# Stepwise replacements in a nanobody against S-adenosylmethionine decarboxylase

The target was S-adenosylmethionine decarboxylase from the Patescibacteria group.

Target sequence: MVIHETNQISNGVKKIYGKELILDLFECDPKIIRSKKKILEYSNKICNLIKMKKYGKPICERFGFGKDLTAGFSLVQLIESSLVSGHFSELWNQAFIDIFSCKLFDEKMATNFTKKFFKAKKIKNRVLIR

Starting nanobody (VHH), numbered sequentially along the chain: QLQLVESGGGLVQAGGSLRLSCTASGSTAAMGWFRQGPGKEREFVASIYWTSGTTYYADSVKGRFTISRDNAKNTLYLQMNSLKSEDTAVYYCAASEEYRAGGQFEHWGKGTRVTVSS

Structure prediction before any mutation:
Amino acid sequence: MVIHETNQISNGVKKIYGKELILDLFECDPKIIRSKKKILEYSNKICNLIKMKKYGKPICERFGFGKDLTAGFSLVQLIESSLVSGHFSELWNQAFIDIFSCKLFDEKMATNFTKKFFKAKKIKNRVLIR
Amino acid sequence: QLQLVESGGGLVQAGGSLRLSCTASGSTAAMGWFRQGPGKEREFVASIYWTSGTTYYADSVKGRFTISRDNAKNTLYLQMNSLKSEDTAVYYCAASEEYRAGGQFEHWGKGTRVTVSS
């Protein structure tokens, strides 16, 4: 596990276990968030961008039948240091993506790439340290 | 506290039209309309992102209802055409001051009643 800080120790500085990047995307392109092919493409490209080795094939399945207010695809891609997951809301053209990793990754680069990929007009990011 | 005041409800014959208005007391990121018919749960009708003007509609109203806004008057509209008896409901204006997951609005008006008679 790589941490952001140098190895300076004061007062028993806590090592972080990992980071979770939480991305909420708004006003996404419906052609992208409703496409299994595009969502799988995202899964591959985001893992490459953040330099995370994928483990196995991603799971990408659609749930709901037009009347469900939360209907859309769900994605899970295991990576050797944790996972990438998401849900893509068709009614609202929104995407909710979590990237959890025990390895250091560039959250700003991941945020910017994700916004561009789904053509979202607005993105909110949060970082949780674990 | 953001306040929302609806107007424009009333009695109309099937096939007719009504225009609802909702004035917000402050800035919003998104606004929308919900409705609750007799004996039914409240349901989404339409929404609009304030800055971009991007709109969303429930399938039951697509092609018949149009959501719009007047930025200068801080007012949301719902133009309801080709009204059906099933559109009878109390219509609620809703707003969010921030971007939120779909269907989540923290501010609500008191509602305006629409009755569609055959």

All structures were computed, and every statement about binding is a prediction from a modeled interface rather than a measurement.

## Step 1: S52Q and Y56Q

The replacements S52Q and Y56Q, made together in the starting nanobody, were predicted to diminish binding greatly. Binder S52 had donated a hydrogen bond to target E27, and the ring of binder Y56 had rested against target W92 and N93. With glutamine at both positions, the nanobody could not be placed reliably on the target, and this step alone could not apportion the loss. The starting design remained the template, the best design so far and the basis for the next replacement.

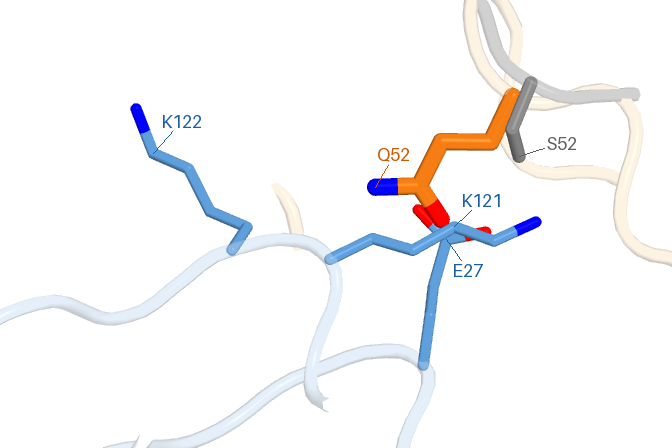
S52Q is laid onto the earlier design's pose near target E27, K121 and K122, with the old side chain in gray, the new one in orange and target residues in blue. Only one of the repeated predictions is pictured each time, with dashes for its possible hydrogen bonds; the text goes by what most predictions agree on, which may be fewer bonds.

## Step 2: Y99D

Predicted binding was far weaker with Y99D. Binder Y99 had lain against target F26 and K122 while its backbone hydrogen-bonded to target K124, but the aspartate variant gave no dependable pose. A short, charged side chain probably could not replace the broad surface that a ring offers to a phenylalanine and the hydrocarbon stem of a lysine. The template kept Y99.

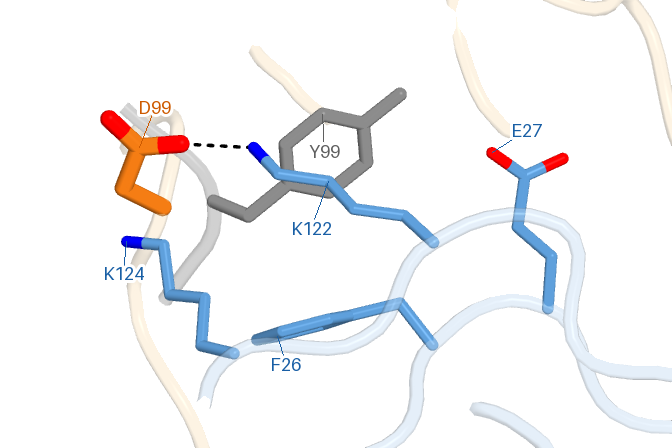
Y99D is shown with target F26, E27, K122 and K124.

## Step 3: G103K

G103K was predicted to diminish binding sharply. Binder G103 had only grazed target W92, and with lysine there the modeled arrangement became uncertain. Glycine takes up little room and allows unusual backbone angles, so a long, charged side chain may have fitted poorly beside the tryptophan or altered the loop. The replacement was dropped.

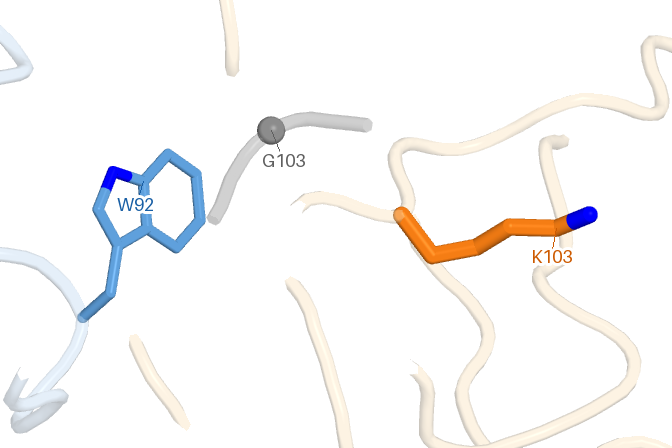
G103K is laid onto the earlier design's pose beside target W92.

## Step 4: A101P and G103Q

With A101P and G103Q together, predicted binding was stronger. Binder A101 had contacted target F96, and the proline reached both F96 and F26. Binder Q103 settled against target W92, which the glycine had hardly reached, and the backbone of binder G102 gained a hydrogen bond to W92.

Proline's nonpolar ring suits aromatic neighbors and may also have steadied the loop, although neither replacement was tested alone. Both entered the template.

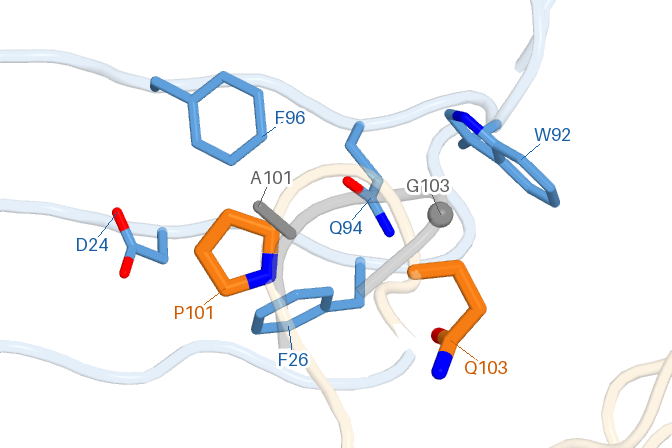
A101P and G103Q appear with target D24, F26, W92, Q94 and F96.

## Step 5: R100D

R100D left predicted binding weaker than the template's. Binder position 100 hydrogen-bonded to target Q94 through its backbone with either side chain, but elsewhere binder T54 lost its hydrogen bond to target E27. Swapping a positive charge for a negative one may have been unfavorable at a site that includes the acidic E27, though no direct repulsion appeared among the contacts. R100 stayed.

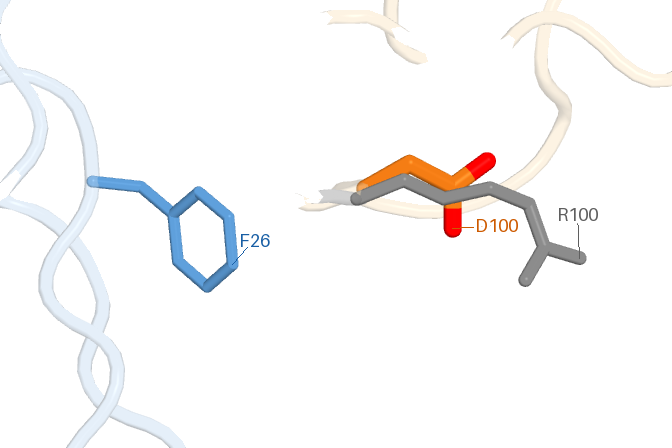
R100D is shown near target F26.

## Step 6: T51S

Predicted binding was essentially unchanged by T51S. Neither threonine nor serine at binder position 51 made lasting contact with the target, consistent with the removal of a methyl group mattering little. The template retained T51.

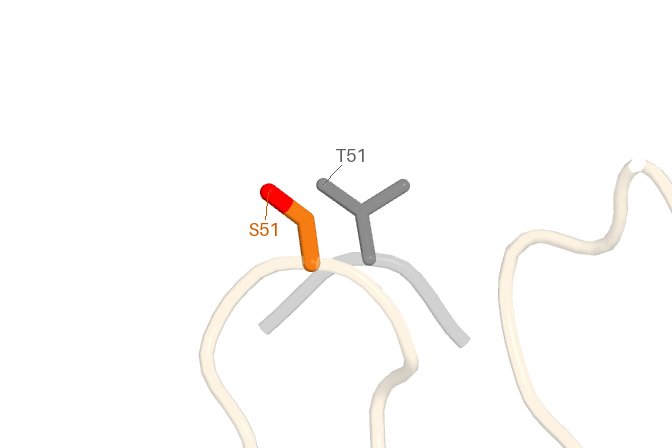
T51S is shown with no target residue close enough to be drawn.

## Step 7: T54I

The replacement T54I was predicted to diminish binding. Binder T54 had hydrogen-bonded to target E27, whereas isoleucine only brushed that residue. Both side chains branch close to the backbone, but isoleucine is larger and lacks a hydroxyl. The cost may have come from setting a wholly nonpolar group beside a carboxylate, which favors water or polar partners. T54 was kept.

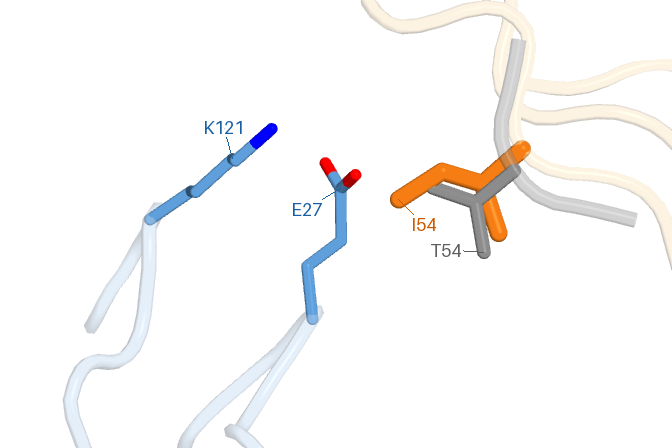
T54I appears with target E27 and K121.

## Step 8: Y56Q

Made on its own, Y56Q was predicted to boost binding. In the template, binder Y56 had leaned on target W92 and N93 and hydrogen-bonded to the W92 backbone. Glutamine contacted target L91 instead. Elsewhere, binder F44 gained contact with target L69, binder Y49 picked up a hydrogen bond to the W92 backbone, and binder T54 lost its bond to target E27.

The slimmer side chain may have let the nanobody seat itself differently, and Y56Q joined the template. This result also pointed to S52Q as the likelier source of the loss in step 1, although the template had changed in between.

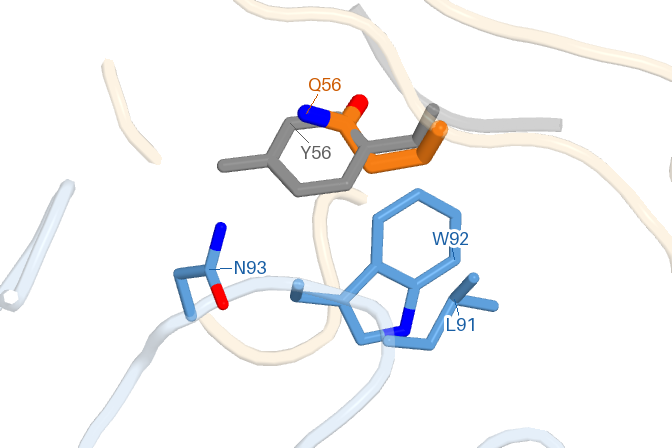
Y56Q is shown with target L91, W92 and N93.

## Step 9: Y99F

Predicted binding was weaker after Y99F. In this template, binder Y99 lay against target F26, E27 and K122, and phenylalanine preserved those contacts. However, the side-chain hydrogen bond to target E27 disappeared, as did the bond from the binder's backbone to target K124. The tyrosine hydroxyl therefore seemed to contribute beyond the ring, perhaps by holding this stretch of loop in position. The template was left as it was.

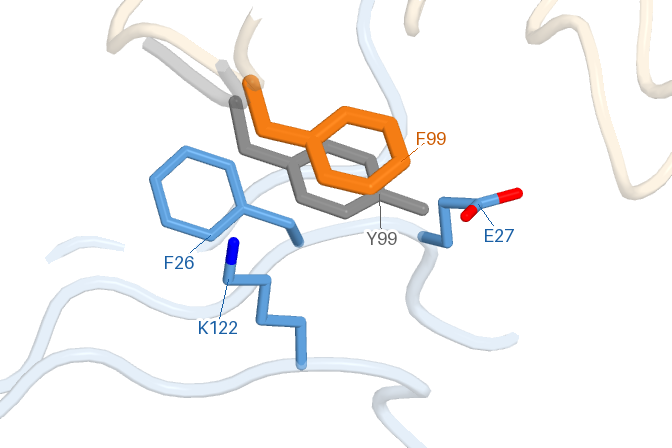
Y99F appears alongside target F26, E27 and K122.

## Step 10: S52R

S52R made predicted binding much weaker. Binder S52 had hydrogen-bonded to the side chain of target E27. Arginine bonded to the E27 backbone instead and ran alongside target K121, bringing positive charges close together, while binder F44 lost contact with target L69.

An arginine might look like a natural partner for a glutamate, but its length apparently carried the charge toward the lysine. Together with step 1, this suggested that the position called for a short hydrogen-bond donor. S52 remained.

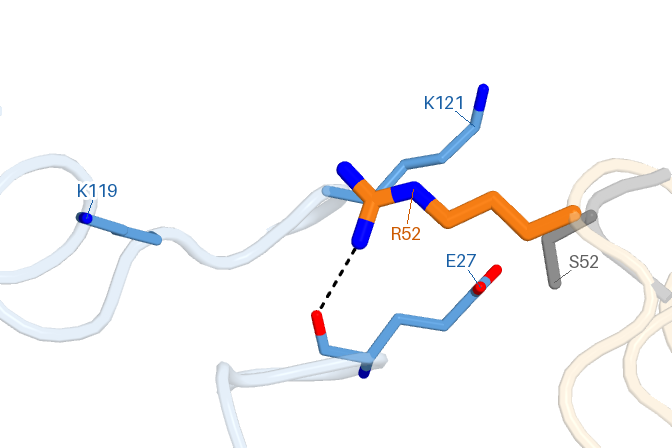
S52R is shown with target E27, K119 and K121.

## Step 11: Y49F and Y99R

Combining Y49F with Y99R was predicted to diminish binding severely. Binder Y49 had touched target E27 and hydrogen-bonded to target Q94 and the W92 backbone. Binder Y99 had engaged target F26, E27, K122 and K124. The variant yielded no trustworthy pose from which to read new contacts.

Phenylalanine lacks the hydroxyl used at position 49, and arginine at 99 would trade a ring for a positive charge near target lysines. Either or both could have caused the loss, and neither was kept.

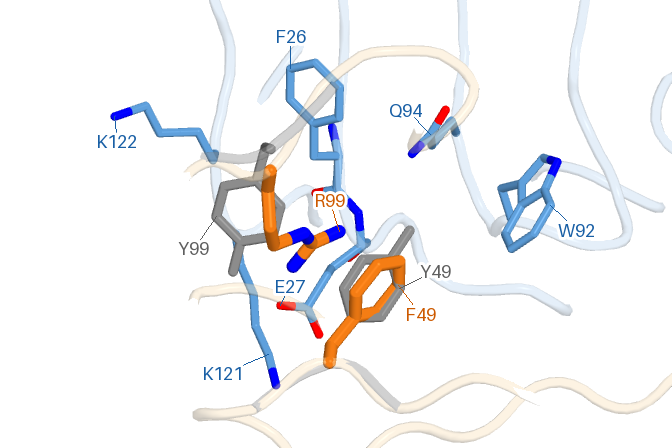
Y49F and Y99R are laid onto the earlier design's pose with target F26, E27, W92, Q94, K121 and K122.

## Step 12: R100V and Q103G

Predicted binding grew stronger with R100V and Q103G, the latter restoring the original glycine. Binder V100 kept the backbone hydrogen bond that arginine had made to target Q94. Binder G103 only skimmed target W92, where glutamine had made fuller contact.

These contacts did not explain the gain. Valine's preference for an extended backbone or glycine's freedom to turn might have helped the loop, but their effects could not be separated. Both were carried forward.

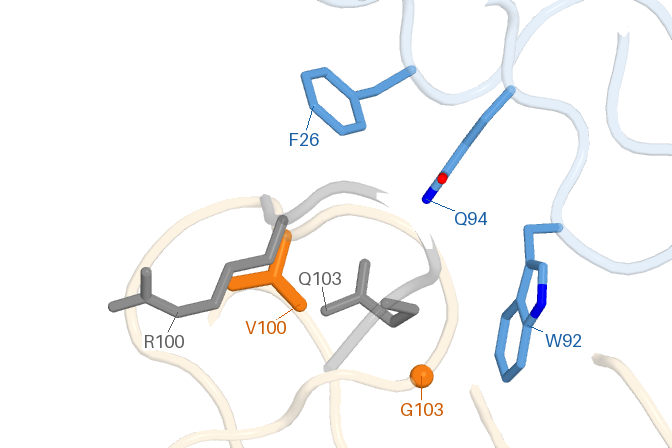
R100V and Q103G appear with target F26, W92 and Q94.

## Step 13: T51K

T51K was predicted to boost binding. Like the threonine before it, binder K51 had no persistent contact with the target, so the contacts offered no explanation. A longer-range effect of its charge was possible, given that neutral serine had made little difference in step 6. K51 became part of the template.

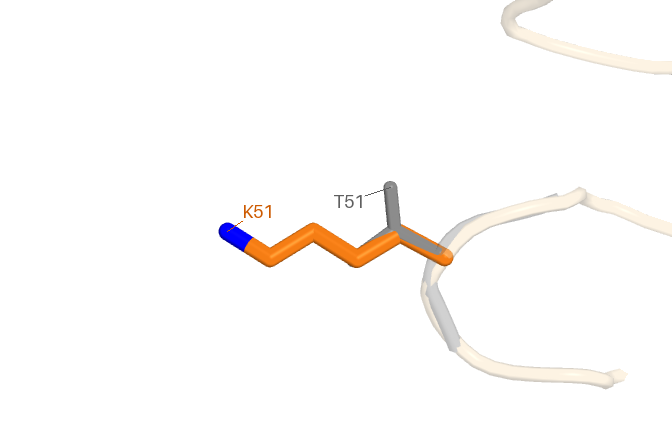
T51K is shown with no target residue near enough to be drawn.

## Step 14: G103V

With G103V, predicted binding was far weaker. Binder V103 pressed against target W92, which glycine had scarcely touched, so closer contact did not bring a better outcome. Valine's branching near the backbone may have strained or crowded the loop. Lysine had also fared badly here, and glutamine had been accepted only alongside A101P. The template kept G103.

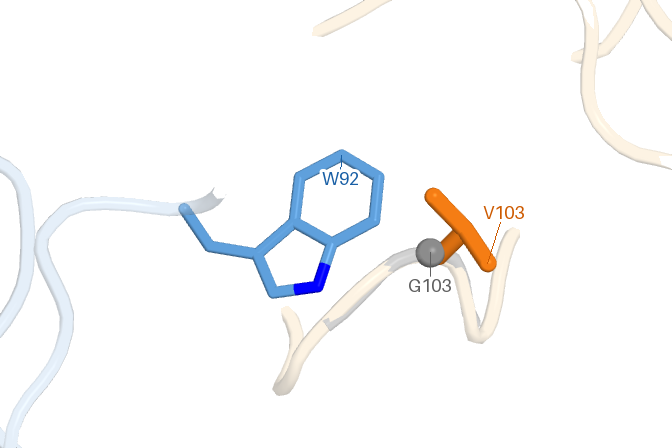
G103V is shown beside target W92.

## Step 15: V100F

V100F was predicted to diminish binding greatly. The backbone hydrogen bond from binder position 100 to target Q94 persisted, and binder P101 regained a contact with target F26 that the template lacked. The contacts thus did not account for the loss, although the bulky ring may have been harder for the loop to accommodate than compact valine or flexible arginine. V100 was retained.

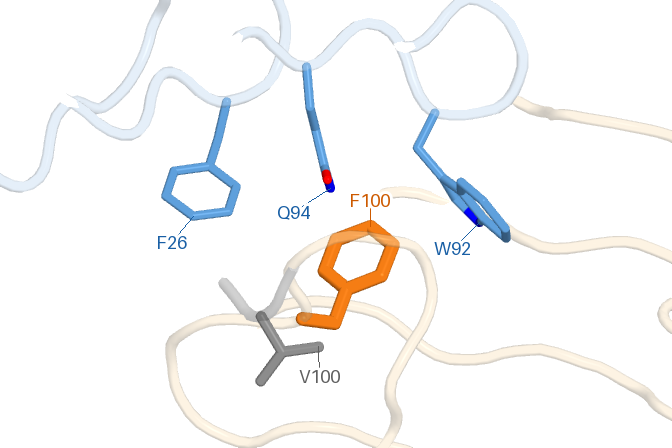
V100F appears with target F26, W92 and Q94.

## The final design

The best design overall was the template from step 13, which differed from the start by T51K, Y56Q, R100V and A101P. Its predicted binding was far stronger than the starting nanobody's, and its interface was modeled with confidence.

Final sequence: QLQLVESGGGLVQAGGSLRLSCTASGSTAAMGWFRQGPGKEREFVASIYWKSGTTQYADSVKGRFTISRDNAKNTLYLQMNSLKSEDTAVYYCAASEEYVPGGQFEHWGKGTRVTVSS

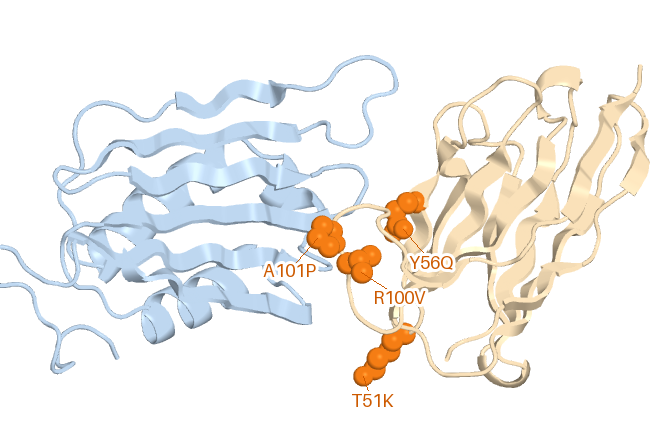
The whole final complex is shown with the target in pale blue, the binder in pale orange and the side chains that differ from the start as orange spheres.

## What this target wants from a binder

The predictions favored a loop at binder positions 98 to 102 that combined nonpolar contact with backbone hydrogen bonds. Tyrosine was the best residue tried at 99, with its ring against target F26 and K122 and its hydroxyl bonded to target E27. Binder P101 rested on target F96, the backbones of binder V100 and G102 bonded to target Q94, and binder E98, never varied, formed a salt bridge with target K124. Compact residues appeared to suit 100, 101 and 103, though the gains there all came from paired replacements.

Outside that loop, the models favored polar side chains: serine at binder position 52 and threonine at 54 near target E27, and glutamine over tyrosine at 56 beside target L91. Binder Y49 hydrogen-bonded to target Q94 and the W92 backbone, and binder F44 covered target L69, L91 and W92, though neither was tested alone. Lysine at binder position 51 was favored without any steady contact.

In the binder, the predictions argued against long side chains at 52, isoleucine at 54, loss of the ring or hydroxyl at 99, aspartate or phenylalanine at 100, and lysine or valine at 103. Added contact alone was no guarantee of stronger predicted binding.